Side-chain substitutions in a minibinder designed against an EthD domain-containing protein

Target sequence (EthD domain-containing protein from Candidatus Schekmanbacteria, possibly a single domain of it): MLNIIVCYRLKPEVTNEEYEKYFKQEKYPLVMSFPSVNTFKLNRVMETLEGKGTADYVGVLEIESLASYQRDRETIEFQEFLSKWITFVEPSSINVSYVEEVRI

Starting sequence of the 89-residue minibinder: MSARERYEELMRRVVGRMFQFFSRLPNPEPYLDSPEKVHEPSEESLNEQIDIMSDLIRQAEEAGDEERERKAREIRAMLEELREIAAEM

The two are predicted to dock like this:
């Protein structure tokens, strides 16, 4: 299974409630509209059990392929999405990884 | 379409593109807040960002990184276009 993992913190002035409203109303429908995206799940970090907490949220996208996702990332629609998204999150906290499940 | 509307349309593309570009630099931290500075049509802010892109073009040339140079030049051109639109406002 091929996924994109997105970790980030909110800006100090943005509450969880405000961000999750934006997610439900705007981010989720928009991200799901891209051809490469099969599923999108948002996880709120409730507690960091060990180590330093570096994220408030962890998003997980299941994608068709990295190539198709990279094409989506080059679209005007994706660039406009990014411009709005970074008004809610600390840009320096954003980490985006392309990952593959390690099978047992 | 008004100059304000033209600015906002192009600005949203430029901000997203700048963020994608800076995030992939070897040392992205100094630049990650820069895209937000072009939201308003400030000649001073746009000139600062154009200067930043010019420096990054020189760095890409010195490193022989043709892809980074190309992308940085594209962003600088878009910022120059934003500056022209801002001057009409």
């Amino acid at each position: 299974m091929l996924n994109i993992i997105v970790c980030y913190r909110l800006k100090p002035e943005v509450t969880n409630e405000e961000y999750e409203k934006y997610f439900k109303q705007e981010k989720y429908p928009l991200v799901m509209s891209f051809p490469s995206v099969n599923t999108f799940k948002l996880n709120r970090v409730m507690e960091t059990l060990e180590g330093k907490g570096t994220a408030d949220y962890v998003g997980v996208l299941e994608i068709e392929s990295l190539a198709s996702y990279q094409r989506d990332r080059e679209t005007i629609e994706f660039q406009e999405f990014l411009s709005k998204w970074i008004t809610f999150v600390e840009p320096s906290s954003i980490n985006v990884s392309y990952v593959e499940e390690v099978r047992i | 379409m008004s100059a304000r509307e033209r600015y906002e349309e192009l600005m949203r593309r430029v901000v997203g593109r700048m963020f994608q570009f800076f995030s992939r630099l070897p040392n992205p931290e100094p630049y990650l807040d820069s895209p937000e500075k072009v939201h308003e049509p400030s000649e001073e802010s746009l000139n600062e960002q154009i200067d930043i892109m010019s420096d990054l073009i020189r760095q890409a040339e010195e490193a022989g990184d043709e892809e980074r140079e190309r992308k940085a030049r594209e962003i600088r051109a878009m910022l120059e276009e934003l500056r022209e639109i801002a001057a009409e406002m």

The site was a largely helical surface of the target between Gln70 and Ser92, together with the loop residues Lys11 and Ile94. On the binder's first helix, Arg13 lay against target Ile76, Val15 against Ser83, and Phe19 against Ile86, Pro91 and Ile94. Binder Gln20 touched target Leu82 and hydrogen-bonded to the backbone of Arg73, whose positive charge lay close to binder Arg24. On the second helix, Leu32 rested on target Pro91 and Ser92, and Glu36 formed a salt bridge with Lys11.

All structures and outcomes described here were predicted by computation, and none was measured experimentally. Substitutions refer to the binder, and each variant was compared with the parent sequence, meaning the best design at that point.

In the Phe19Ile variant, predicted recognition of the target was much poorer. The phenyl ring had spanned the nonpolar patch of target Ile86, Pro91 and Ile94, whereas the variant could not be placed reliably on the target. Isoleucine is also hydrophobic, but it is shorter and branches near the backbone, so it probably could not cover the same surface.

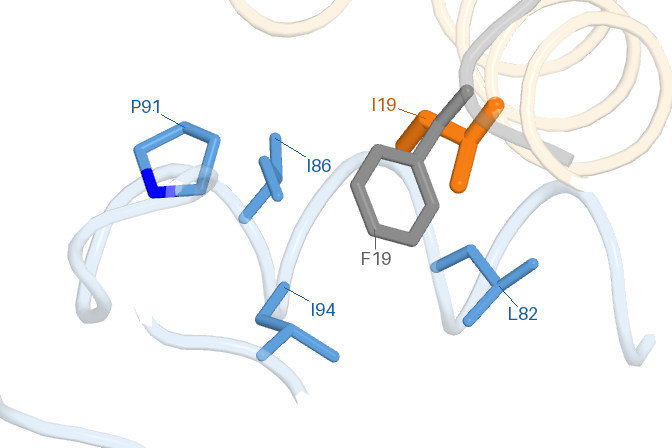
Phe19Ile beside target Leu82, Ile86, Pro91 and Ile94, with the old side chain in gray, the new one in orange and target residues in blue. The close-ups each come from a single predicted structure, whose polar contacts are dashed; the text goes by what most predictions agree on, which may be fewer bonds.

Arg24Lys, when compared with the parent sequence, produced about equivalent predicted binding. Arginine had placed a positive charge near target Arg73, while lysine kept the charge but made no persistent contact with the target. Any relief of repulsion apparently mattered little, and Arg24 was retained.

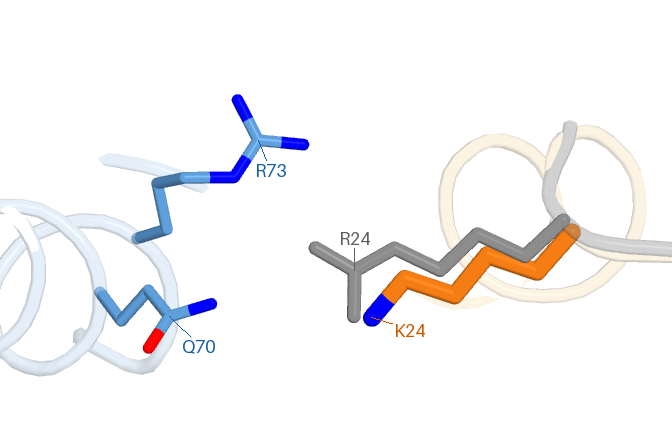
Arg24Lys with target Gln70 and Arg73.

In our computational screen, Glu29Ile was predicted to weaken binding. Glu29, in the second helix, had only grazed target Ser92, yet its replacement left the binding mode uncertain. So marginal a contact did not explain the loss.

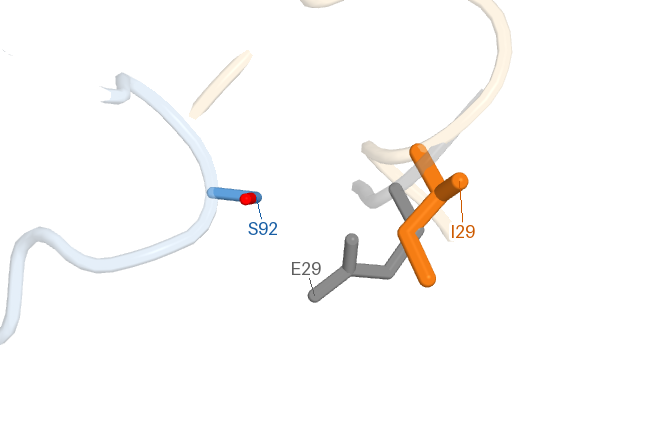
Glu29Ile with target Ser92.

For Arg12Pro, the prediction was enhanced binding. Arg12, in the first helix, had brushed target Gln79, Glu80 and Ser83, whereas proline sat against Glu80, and binder Glu36 gained a contact with target Ile86. Proline usually disturbs a helix because it restricts the backbone and lacks an amide hydrogen. Here its compact ring, or the local geometry it imposed, may have seated the binder better. The variant became the parent sequence.

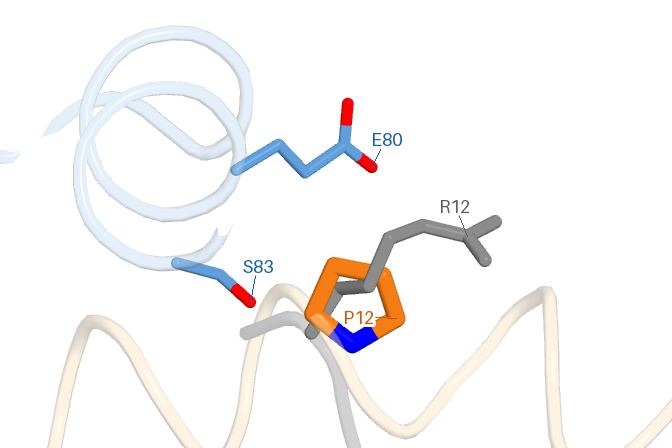
Arg12Pro with target Glu80 and Ser83.

With His39Pro, modelled recognition of the target was essentially intact. His39, in the second helix, had hydrogen-bonded to the backbone of target Ser83. Proline made no lasting contact, and binder Glu36 no longer reached target Ile86. Neither interaction therefore seemed essential, but the substitution offered no gain and was not kept.

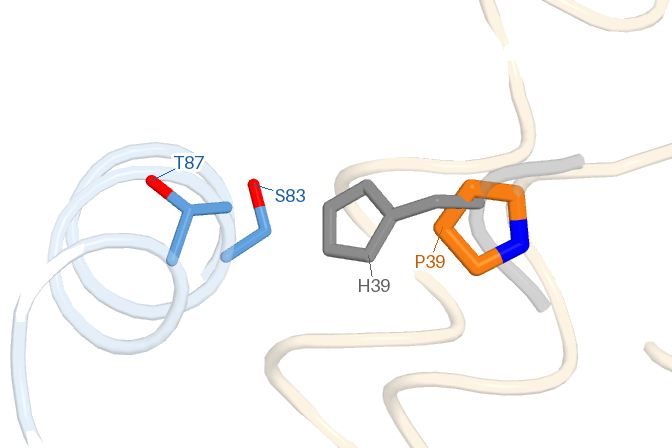
His39Pro with target Ser83 and Thr87.

Relative to the parent sequence, Gln49Gly gave tighter predicted binding. Neither residue at this third-helix position engaged the target consistently, and the contact between binder Glu36 and target Ile86 was lost. The contacts did not account for the improvement, although an indirect effect on the binder's own helices was possible. Gly49 was carried forward with Pro12.

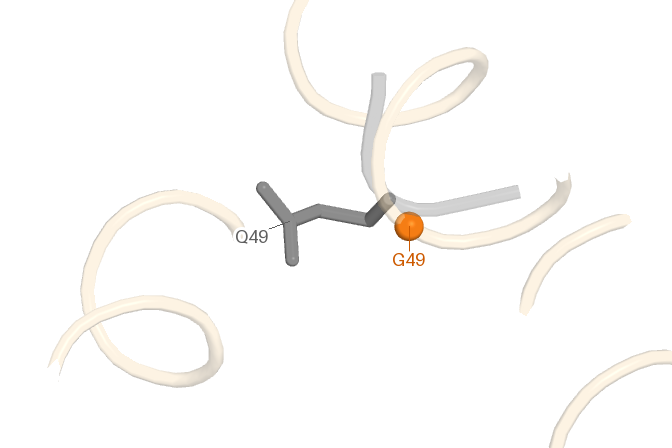
Gln49Gly, with no target residue close enough to be drawn.

The calculations indicated that Glu36Tyr would weaken binding greatly. The salt bridge to target Lys11 disappeared, and tyrosine only skimmed Lys11 and Ile86. Elsewhere, binder Phe19 gained a contact with target Leu82, while binder Arg17 lost one with Gln79. A bulky neutral ring was probably a poor replacement for a carboxylate facing a lysine.

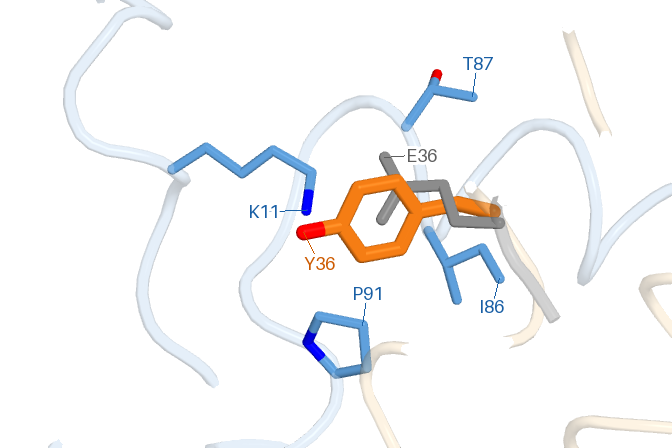
Glu36Tyr with target Lys11, Ile86, Thr87 and Pro91.

The prediction for Arg24Glu was little or no effect on binding. In this parent, Arg24 lay near the like charge of target Arg73 but also formed a salt bridge with Glu74. Glutamate gave up both interactions and barely reached Arg73. Losing an attraction along with a repulsion may have left the balance unchanged, and Arg24 again stayed.

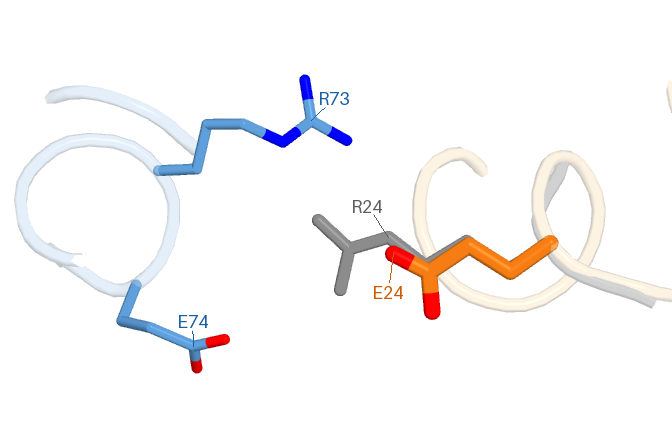
Arg24Glu with target Arg73 and Glu74.

In the variant combining Pro12Arg, Arg13His and Gly49Gln, predicted recognition was far poorer. Arg12 returned to glancing contacts with target Gln79, Glu80 and Ser83, His13 lay against Ile76 as arginine had, and Gln49 remained out of regular contact. Binder His39 also lost its hydrogen bonds to target Ser83 and its contact with Thr87. Undoing both earlier gains plausibly contributed, and the effect of His13 could not be separated from those reversions.

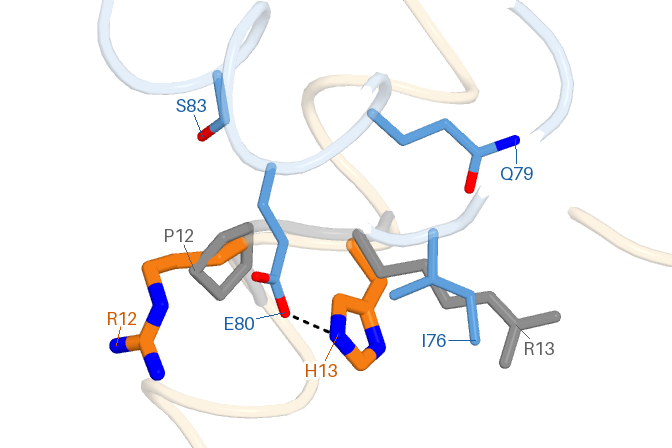
Arg13His and Pro12Arg with target Ile76, Gln79, Glu80 and Ser83.

Arg13Tyr, Ser45Asn and Ser54Asp together produced tighter predicted binding than the parent sequence. Tyr13 kept the contact with target Ile76 and extended it to Gln79, and the backbone of binder Arg17 gained a hydrogen bond to Gln79. Positions 45 and 54, in the third helix, had no sustained target contact before or after. A broad aromatic face could suit the aliphatic portions of Ile76 and Gln79, but no variant isolated its contribution. All three substitutions entered the parent sequence.

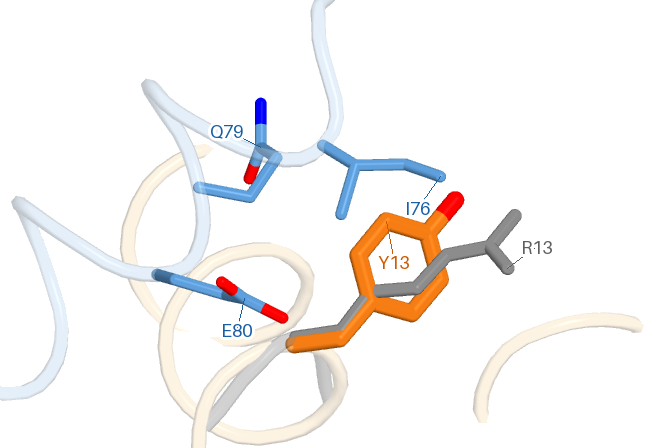
Arg13Tyr with target Ile76, Gln79 and Glu80.

In the screen, Gln20Leu was predicted to weaken binding. The glutamine amide had hydrogen-bonded to the backbone of target Arg73 and to Gln79, whereas leucine merely rested against Arg73. The two side chains are similar in size, which suggested that the polar end of glutamine mattered more than filling the space.

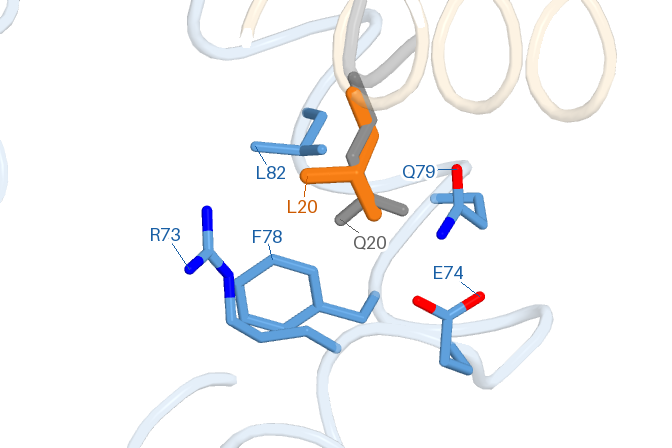
Gln20Leu with target Arg73, Glu74, Phe78, Gln79 and Leu82.

For Tyr13Met, Asp33Phe and Glu36Ala in combination, the prediction was sharply reduced binding. In the parent, Tyr13 had covered target Ile76 and Gln79, Asp33 had lightly touched Pro91, and Glu36 had paired with Lys11. No dependable complex was obtained for the variant. Alanine cannot form that salt bridge, so the result was consistent with Glu36Tyr, although either of the other substitutions could also have been responsible.

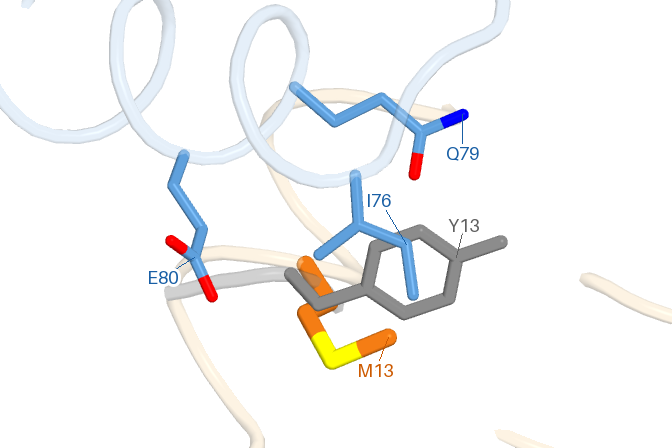
Tyr13Met with target Ile76, Gln79 and Glu80.

When Pro12Arg was made alone, modelled recognition was poorer. Arginine gave up the close fit of proline against target Glu80 and instead formed a hydrogen bond from its backbone to Ser83. Although its charge might have seemed suited to Glu80, no salt bridge appeared. The reversion supported the benefit of proline in a parent that now carried several other changes.

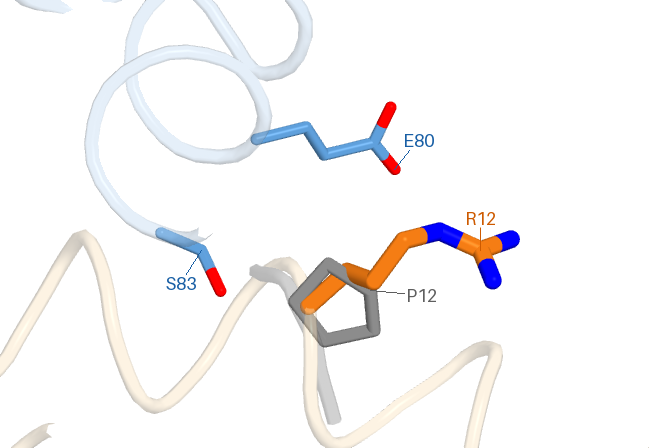
Pro12Arg with target Glu80 and Ser83.

Compared with the parent sequence, Gln20Trp led to much looser predicted binding. The variant had no well-defined position on the target. The large indole probably could neither fit where the amide had sat nor reproduce its hydrogen bonds to the target Arg73 backbone and Gln79. As with leucine, a more hydrophobic residue did not compensate for the amide.

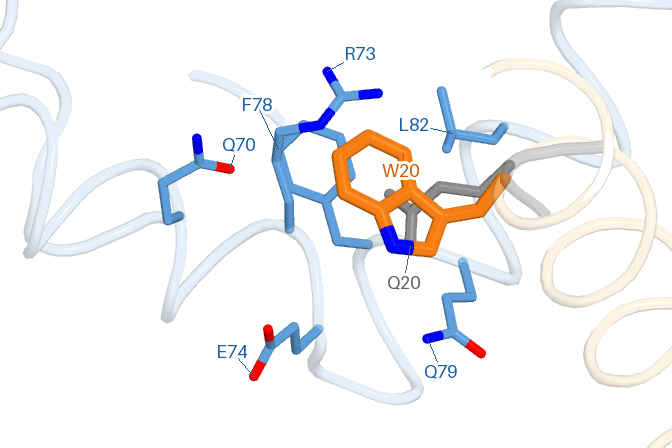
Gln20Trp with target Gln70, Arg73, Glu74, Phe78, Gln79 and Leu82.

Pro12Ser was computed to weaken binding severely. Proline had lain against target Glu80, while the serine variant could not be docked with any certainty. Serine is small but lacks both the nonpolar ring and the backbone restraint, so smallness alone was unlikely to explain the advantage of proline.

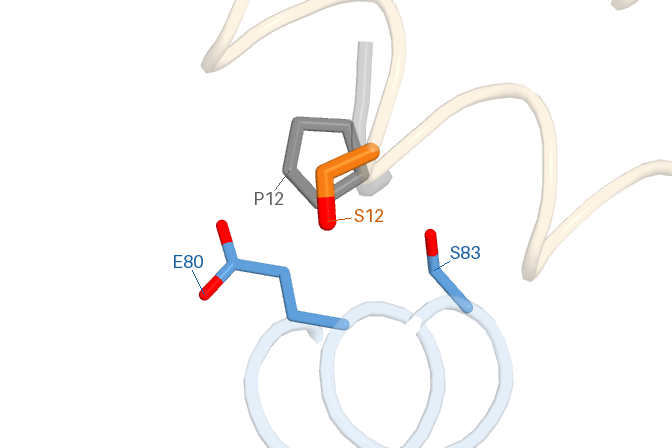
Pro12Ser, with the variant laid onto the earlier design's pose, beside target Glu80 and Ser83.

The combination of Pro12Val, Phe19Leu and Leu32Gln was predicted to reduce binding substantially. It altered the residues lying against target Glu80, against the Ile86, Pro91 and Ile94 patch, and against Pro91 and Ser92, respectively, and no reliable arrangement of the complex remained. The loss of the proline ring, the smaller side chain at position 19 and the polar amide at position 32 were all plausible causes that could not be distinguished.

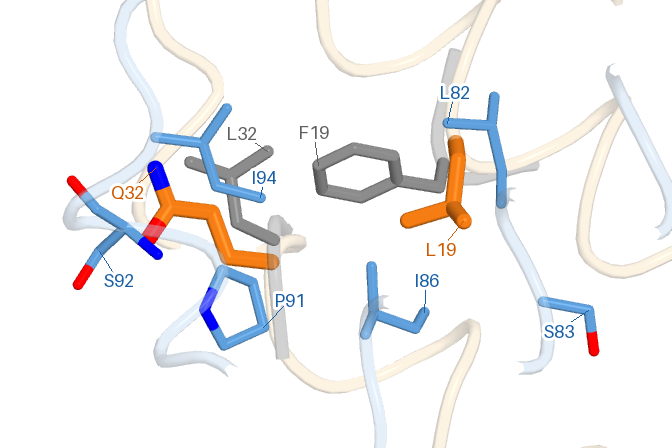
Phe19Leu and Leu32Gln, with the variant laid onto the earlier design's pose, beside target Leu82, Ser83, Ile86, Pro91, Ser92 and Ile94.

In the variant carrying Glu9Met, Phe19Val and Glu36Lys, predicted recognition was much poorer. The binding mode was again unresolved. Glu9, in the first helix, had been only at the fringe of target Glu80. Valine offered less surface than phenylalanine for the nonpolar patch, and Lys36 put a positive charge where glutamate had paired with target Lys11. These two changes were the likelier causes, given the earlier single substitutions at those positions, but neither was tested alone.

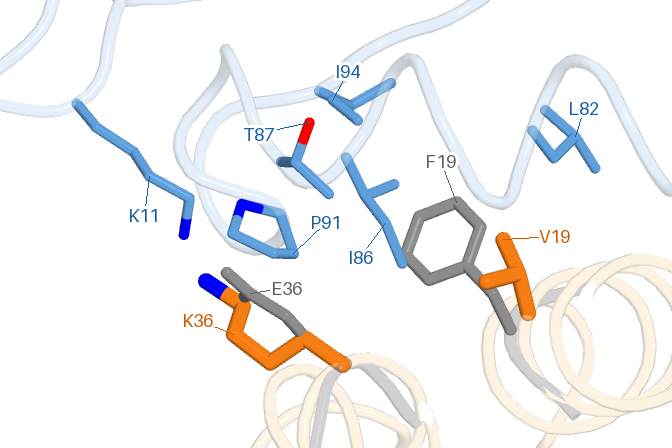
Phe19Val and Glu36Lys, with the variant laid onto the earlier design's pose, beside target Lys11, Leu82, Ile86, Thr87, Pro91 and Ile94.

Arg24Glu, now made in the parent containing Tyr13, produced roughly equivalent predicted binding. This time glutamate formed a salt bridge with target Arg73, replacing the arginine's bridge to Glu74 and removing its repulsion from Arg73. With opposite charges adjacent on the target, either sign could find a partner. Since lysine had also been tolerated without one, the position probably contributed little, and Arg24 was left in place.

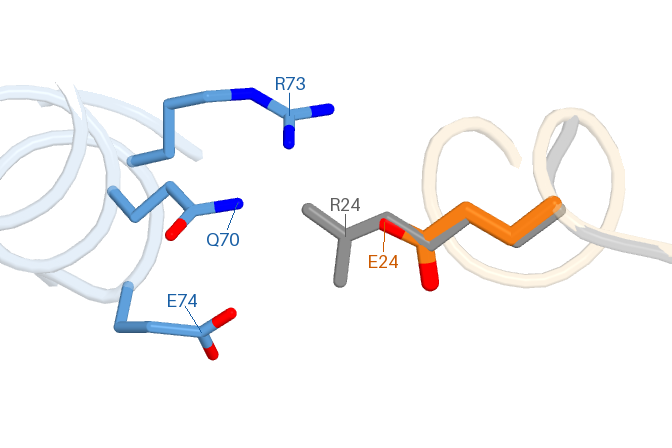
Arg24Glu with target Gln70, Arg73 and Glu74.

Our screen predicted that Pro12Ile would weaken binding considerably. Isoleucine preserved the contact with target Glu80 and added a hydrogen bond from its backbone to Ser83, while binder His39 ceased to lie against Ser83. These small differences did not explain so large a loss. Taken with the arginine and serine variants, the result suggested that the particular shape or backbone geometry of proline mattered more than nonpolar contact alone.

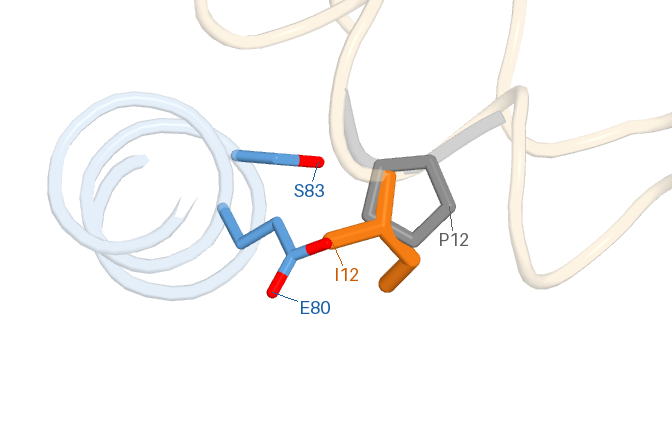
Pro12Ile with target Glu80 and Ser83.

The best design overall carried Arg12Pro, Arg13Tyr, Ser45Asn, Gln49Gly and Ser54Asp. Its predicted binding was far better than that of the starting design, and its interface was modelled with confidence.

Final sequence: MSARERYEELMPYVVGRMFQFFSRLPNPEPYLDSPEKVHEPSEENLNEGIDIMDDLIRQAEEAGDEERERKAREIRAMLEELREIAAEM

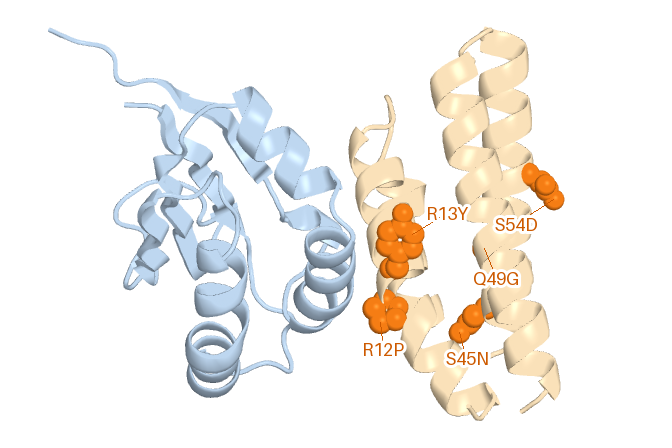
The whole final complex, with the target in pale blue, the binder in pale orange and side chains that differ from the start as orange spheres.

Overall, the predictions favored an interface built on binder positions 12, 19, 20 and 36. They favored proline at 12 against target Glu80, the aromatic ring of phenylalanine at 19 over Ile86, Pro91 and Ile94, a glutamine amide at 20 bonding to the Arg73 backbone and Gln79, and an acidic side chain at 36 opposite Lys11. Tyr13 against target Ile76 and Gln79, and Leu32 against Pro91 and Ser92, were part of the preferred interface, although neither was varied alone. Gly49 and the retention of Glu29 were also favored, for reasons the contacts did not reveal. Position 24 accepted either charge, and position 39 tolerated the loss of its hydrogen bond. The changes to avoid, according to the predictions, were replacing Pro12, putting a smaller aliphatic residue at 19 or a hydrophobic one at 20, and removing or reversing the negative charge at 36.